Side-chain choices for a minibinder against a bacterial glucosaminidase domain

How can a small helical protein grip a surface that mixes charged side chains, aromatic rings and exposed backbone? Covering nonpolar atoms is favorable, but each polar group that loses its water needs a new partner. The site in question spans helices and loops of a bacterial glucosaminidase domain-containing protein.

The target sequence: MLNQPVSSPQKAAQVLSPALQQYEPAFRRAGERYGVDPDLLMAIAIHETGNGTSSAFRNKKNAMGVSPNGGGPRSFETVEAGIDYMARQLARNYLGQGLTTIEAIGKKYAPPGASNDPKGLNSHWVKGVSEYYFQLKA

The starting minibinder, 77 residues long: MSREEELEETLEQLRFIFRSYRIYGPGRSSKFFADVLNRLKKKGKMDMLEEIEKELSPEDRKIFKKLLKIYEEAQRQ

Co-folded model of the target and the binder:
């Protein structure tokens, strides 16, 4: 799954909202730097932000849904910093641990029934991220 | 940004949200819908909802009304 050719800029522009499209180079640079498929990074961003709609993205520069412990969405100094942070986390704590499928990543990253997810939103993480990932690969 | 440009951006956001609703139901989509409406409310542009509804397909309008009902109930709590 995660060894597919990366999406073209034209495909990414068709899938990403205008708000996220401006950060396409940042997704690709972070993916290159940490050996993470940039289409996975973009798919997570689409899922986590409602394709650039969320207030966490717009107000806290948090494109990747980073929410340490029960404190709510983390603020980043730039959107690029949040993308880079997530790429590093995926490389070190997921891919580097043998969690190389979206399903395996999602079980650890967004476990269903977690206490920080009282509305049950984690149960849709794998389905949502997979949907956007395959749109980028199409 | 002109009002026309803001309307088009808002419609793009809402159409993504409605697609999400069809896949996942109201939970995640209601969260993003509230983000859109709260942004309009903060800007004093809730009157734009009438223009939005007129631009939606009949199918999307049904989802819009369901999400609007959820939003309004959350405002009372």
């Amino acid at each position: 799954m995660l060894n597919q050719p990366v999406s073209s800029p034209q495909k990414a522009a068709q899938v990403l909202s205008p708000a996220l499209q401006q950060y396409e180079p940042a997704f690709r640079r972070a993916g290159e730097r940490y050996g993470v498929d940039p289409d996975l990074l973009m798919a997570i961003a689409i899922h986590e932000t409602g394709n650039g709609t969320s207030s966490a993205f717009r107000n806290k520069k948090n494109a990747m849904g980073v929410s340490p412990n029960g404190g709510g969405p983390r603020s980043f100094e730039t959107v690029e910093a949040g993308i880079d942070y997530m790429a590093r986390q995926l490389a070190r704590n997921y891919l580097g641990q043998g969690l190389t499928t979206i399903e395996a990543i999602g079980k650890k990253y967004a476990p269903p029934g977690a206490s920080n997810d009282p509305k049950g939103l984690n149960s849709h993480w794998v389905k949502g991220v997979s949907e956007y990932y395959f749109q980028l690969k199409a | 940004m002109s009002r026309e440009e803001e309307l088009e951006e808002t419609l793009e956001q809402l159409r993504f949200i409605f697609r999400s609703y069809r896949i996942y139901g109201p939970g995640r989509s209601s969260k993003f819908f509230a983000d859109v409406l709260n942004r309009l409310k903060k800007k004093g542009k809730m009157d734009m909802l009438e223009e939005i509804e007129k631009e939606l397909s009949p199918e999307d309008r049904k989802i819009f009304k369901k999400l609007l009902k959820i939003y309004e109930e959350a405002q009372r709590q």

All structures here are computed rather than measured, so every effect on binding drawn from them is a prediction.

The binder meets the target with helices 1 and 2. Each candidate makes one substitution in the binder and is compared with the reference, meaning the best design so far. The starting design is the first reference.

1. Problem: On binder helix 1, Y24 lies against target H124, K127 and G128 and hydrogen bonds to the G128 backbone. What does Y24I do? Solution: Predicted affinity increases, and the candidate becomes the reference. I24 still touches H124 and K127 and makes a backbone hydrogen bond to H124. Its binder neighbor I23 gains a backbone hydrogen bond to target K127 and contact with E131. The smaller side chain may let this part of the helix settle closer.

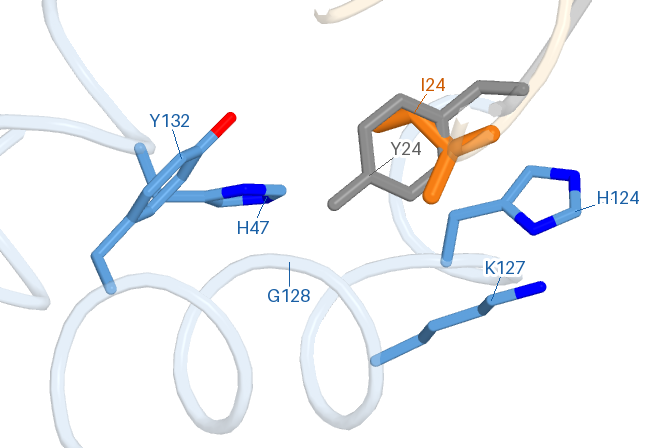
Y24I is shown with the old side chain in gray, the new one in orange, and target H47, H124, K127, G128 and Y132 in blue. In every panel, a dashed line is a polar contact in that particular model; the text counts only contacts that most of the models share.

2. Problem: Binder E12, in helix 1, rests against target P18. How does E12F fare? Solution: It comes out far behind in the prediction. The binder cannot be placed reliably on the target, so there are no new contacts to interpret. An aromatic ring can pair well with proline, but this position may not suit one.

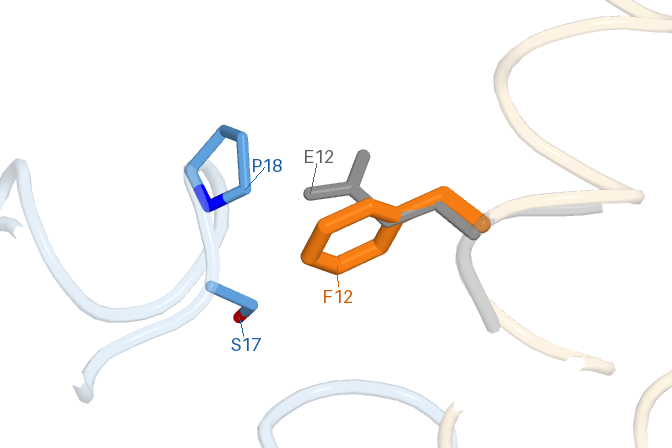
E12F is shown beside target S17 and P18.

3. Problem: Binder I23, in helix 1, touches target K127 and E131 and has a backbone hydrogen bond to K127. What follows from I23W? Solution: Predicted affinity decreases, so I23 stays. Tryptophan touches the same residues, but the hydrogen bond is gone. Its bulk may shift the backbone without reaching any new partner.

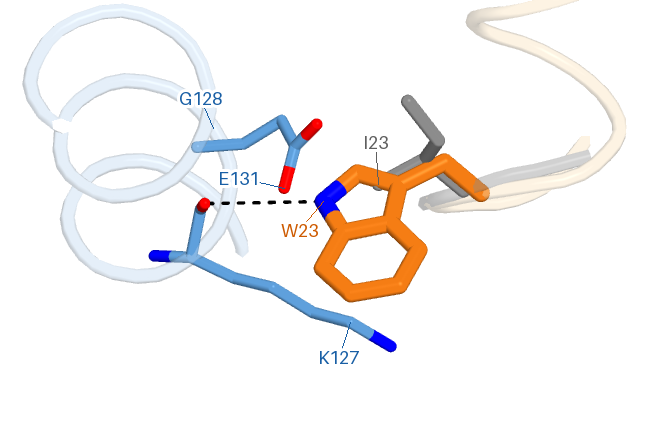
I23W appears with target K127, G128 and E131.

4. Problem: Binder E9, in helix 1, forms a salt bridge with target R58. What is the effect of E9P? Solution: The candidate falls behind in the prediction. P9 makes no lasting contact with the target, and binder E12 loses touch with target P18. Proline lacks the amide hydrogen used in helical hydrogen bonding, so a disturbed helix is a plausible cause.

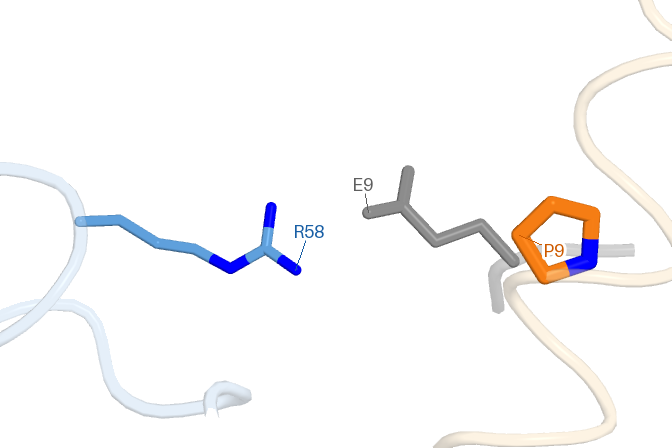
E9P is drawn with target R58.

5. Problem: On binder helix 2, F32 covers target E48, T49, G50 and S54. How does F32L compare? Solution: Predicted affinity decreases sharply, and F32 is kept. The modelled complex has no trustworthy arrangement. Leucine is also hydrophobic, but it probably cannot replace a broad, flat ring lying over this stretch of mostly small residues.

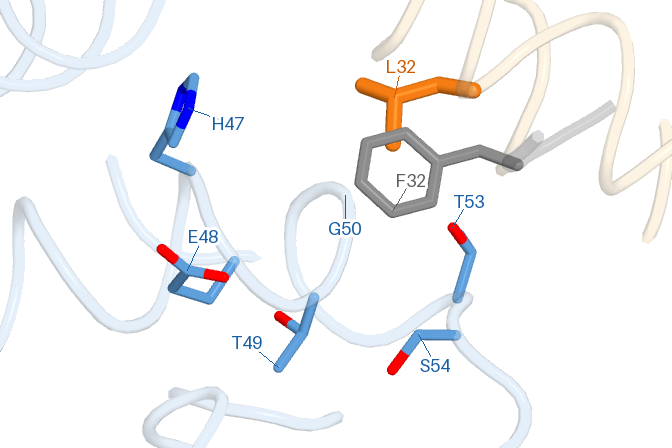
F32L is shown with target H47, E48, T49, G50, T53 and S54.

6. Problem: Binder Q13, in helix 1, only grazes target T53 and R58. What happens with Q13E? Solution: The prediction puts it far behind the reference. No dependable binding geometry emerges, although a negative charge near R58 might look attractive. Added charge near binder E9 and E12 could be unfavorable, but there are no contacts to confirm this.

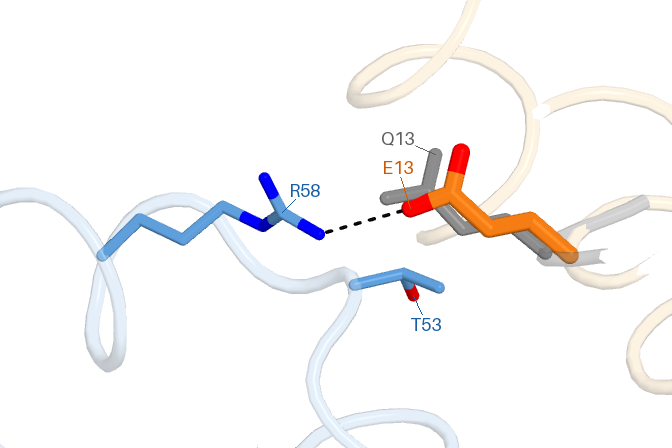
Q13E appears beside target T53 and R58.

7. Problem: Binder G27, in helix 2, makes only marginal contact with target L121. What does G27E do? Solution: Predicted affinity increases greatly, and the reference now carries both Y24I and G27E. E27 rests against target G120, and helix 1 changes its contacts. Binder S20 gains a hydrogen bond to target Y132, and binder R22 takes over from I23 in making a backbone hydrogen bond to target K127. Binder I24 gives up its contact and hydrogen bond with target H124 and meets H47. Replacing a flexible glycine may steady helix 2 and help seat both helices.

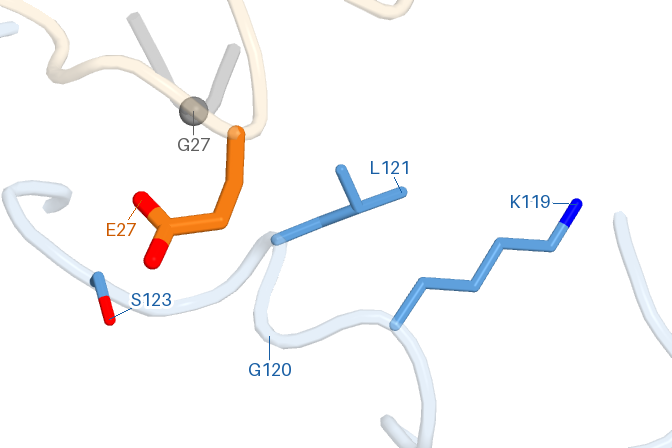
G27E is shown with target K119, G120, L121 and S123.

8. Problem: In the new reference, binder E12 still touches target P18. How does E12F fare in this setting? Solution: Again it comes out far behind in the prediction. This time F12 is seen against target S17 and P18, while binder D35, over on helix 2, loses a hydrogen bond to target S55. Accommodating the ring may compromise the fit elsewhere.

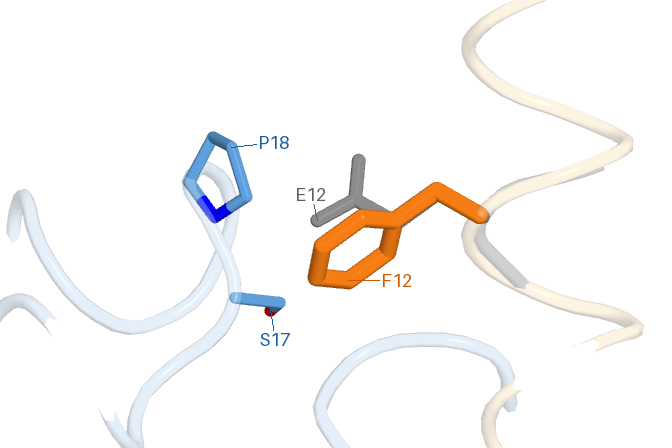
E12F is drawn next to target S17 and P18.

9. Problem: Binder E9 retains its salt bridge to target R58. What comes of shortening it with E9D? Solution: Predicted affinity is essentially unchanged, and the reference keeps E9. D9 has no persistent partner on the target. The salt bridge therefore seems dispensable, which suggests that E9P suffers mainly from what proline does to the helix.

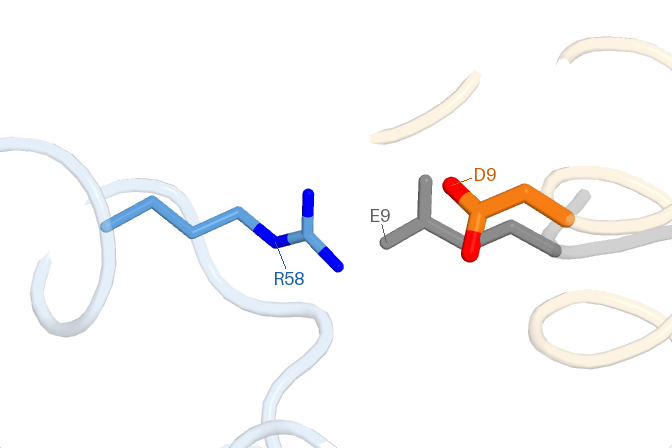
E9D is shown with target R58.

10. Problem: Binder F32 lies over target E48, T49, G50 and S54. What happens when F32Y adds a hydroxyl? Solution: There is a large decrease in predicted affinity. Y32 keeps those contacts and hydrogen bonds to the backbone of target H47, E48 and G50. However, binder R28 loses its own bond to the H47 backbone, and binder E27 leaves target G120. The hydroxyl may compete with R28, and its new bonds may not repay the cost of shedding water.

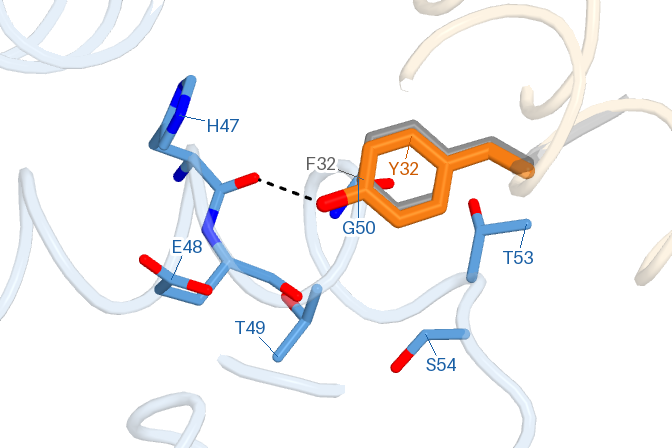
F32Y appears among target H47, E48, T49, G50, T53 and S54.

11. Problem: Binder Q13 lightly brushes target T53 and R58. How does Q13Y compare? Solution: It lands far behind in the prediction. Y13 presses against both residues and hydrogen bonds to R58, and binder E27 gains contact with target L121. Meanwhile the binder loses the salt bridge from E9 to R58, the hydrogen bond from R28 to the H47 backbone, and one from D35 to S55. The ring probably shifts the binder. Together with Q13E, this suggests a position that accepts neither added bulk nor negative charge easily.

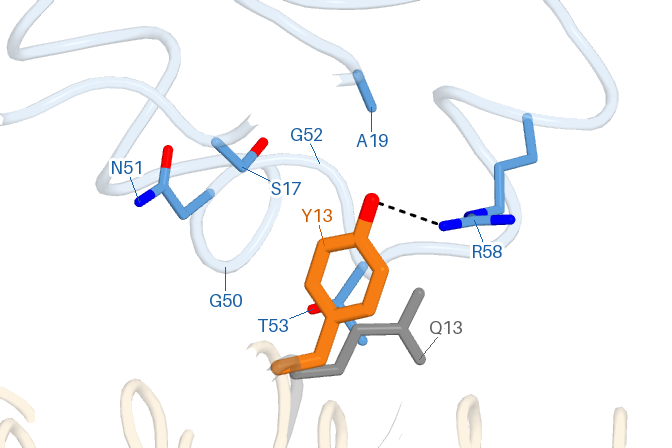
Q13Y is shown with nearby target residues, including N51, T53 and R58.

12. Problem: On binder helix 2, R28 lies against target H47, E48 and L121. It forms a salt bridge with E48 and hydrogen bonds to H47 itself and to the backbones of H47 and L121. What does R28F do? Solution: Predicted affinity decreases steeply. F28 touches target H47, L121 and H124 but makes none of those polar interactions. The binder also loses the links from S20 to Y132, R22 to K127 and I24 to H47. Nonpolar contact apparently cannot replace arginine's charge and hydrogen bond donors.

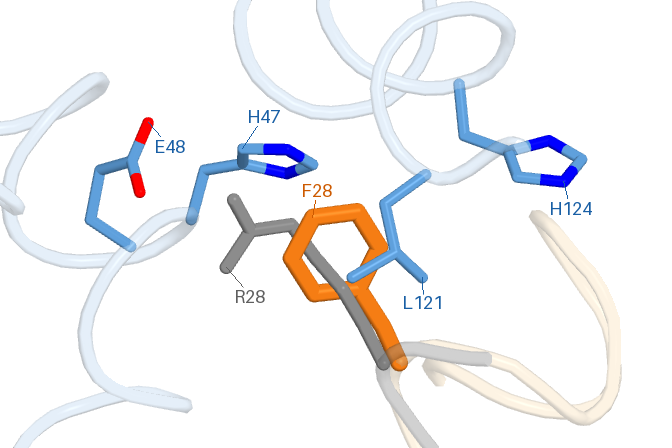
R28F is drawn with target H47, E48, L121 and H124.

13. Problem: Binder R22, in helix 1, has a backbone hydrogen bond to target K127. What follows from R22H? Solution: The two designs come out about level in the prediction, and R22 stays. H22 makes the same bond, which probably depends little on the side chain. Binder R28 loses its bond to the target H47 backbone here too, so that loss alone is unlikely to explain F32Y or Q13Y.

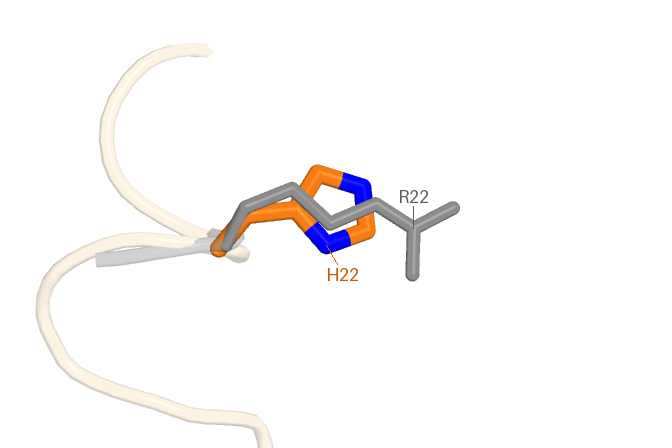
R22H is shown with no target residue near enough to draw.

14. Problem: Binder R28 reaches target H47, E48 and L121. What is the effect of a short, branched replacement, R28V? Solution: The candidate comes out far behind in the prediction. Its position on the target is uncertain. Valine has neither the reach nor the polar tip of arginine, which likely accounts for the loss.

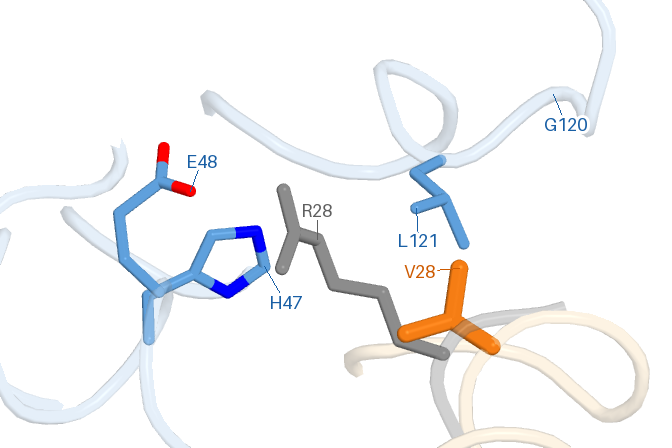
R28V is laid onto the earlier design's pose, beside target H47, E48, G120 and L121.

15. Problem: Binder E27 sits against target G120. What happens when E27R reverses its charge? Solution: Predicted affinity holds about steady, and E27 remains in the reference. R27 keeps no consistent contact with the target. The benefit of G27E therefore seems to come from replacing glycine with a helix-friendly residue, more than from negative charge or contact with G120.

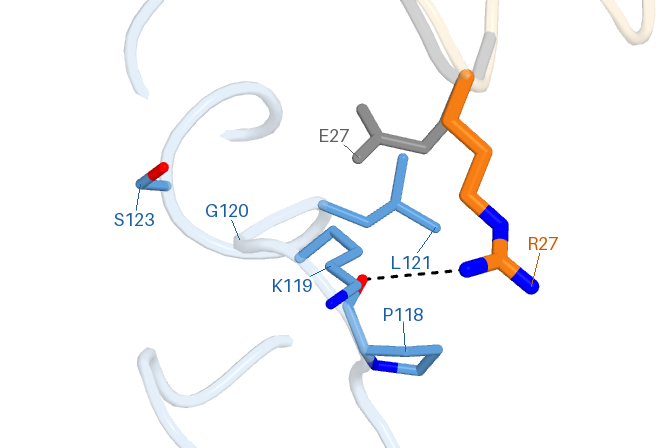
E27R appears with target P118, K119, G120, L121 and S123.

16. Problem: Binder R28 touches the nonpolar target L121 as well as H47 and E48. How does R28L fare? Solution: Predicted affinity decreases by a wide margin. The model finds no convincing placement for the binder. Leucine suits a helix well, so the likelier trouble is that it offers nothing to E48 or the nearby backbone oxygens.

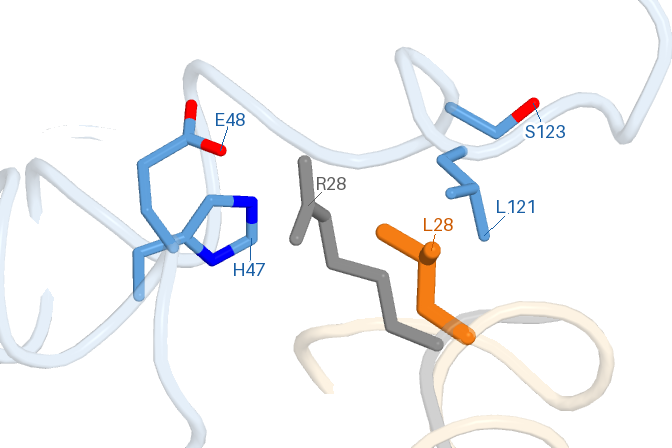
R28L is superimposed on the earlier design's pose, with target H47, E48, L121 and S123.

17. Problem: Binder R28 hydrogen bonds to target H47 and L121 and pairs with E48. What does the polar substitution R28T do? Solution: It ends up far behind the reference in the prediction. The bound arrangement is too uncertain to read. Threonine can donate a hydrogen bond, but it is uncharged and probably too short to span these partners.

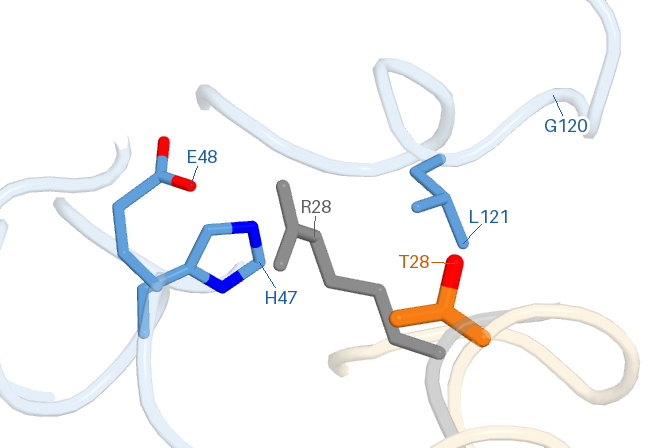
R28T is placed on the earlier design's pose, near target H47, E48, G120 and L121.

The best design overall is candidate 7, which carries Y24I and G27E. It comes out far ahead of the starting design in the prediction, and its interface is modelled with confidence.

Its sequence: MSREEELEETLEQLRFIFRSYRIIGPERSSKFFADVLNRLKKKGKMDMLEEIEKELSPEDRKIFKKLLKIYEEAQRQ

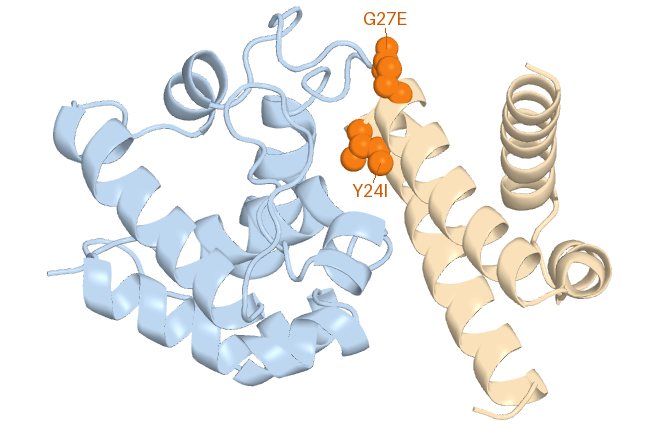
The whole final complex is shown with the target in pale blue, the binder in pale orange, and the side chains that differ from the start as orange spheres.

What does this target want from a binder? The predictions favor an interface built around binder R28 and F32 on helix 2. Position 28 calls for arginine, whose long, positive side chain joins target H47, E48 and L121. Position 32 calls for phenylalanine, a flat ring without a hydroxyl, over target E48 to G50 and S54. At position 27, glutamate and arginine serve about equally, and glycine is best avoided.

On helix 1, the predictions favor isoleucine over the larger aromatics tried at positions 23 and 24, along with glutamate at 12 and glutamine at 13. Position 9 tolerates aspartate, and position 22 histidine. In the final model, binder F16 also lies against target I46, G50, N51 and Y132, while binder S20, D35 and R39 hydrogen bond to target Y132, S55 and the T53 backbone, respectively. The preferences of these positions are untested.

The predictions argue against proline at binder position 9, aromatic bulk at 12 or 13, negative charge at 13, and uncharged replacements for R28. They also favor preserving the fit of both helices over adding local contacts, since a side chain can gain partners while predicted affinity decreases.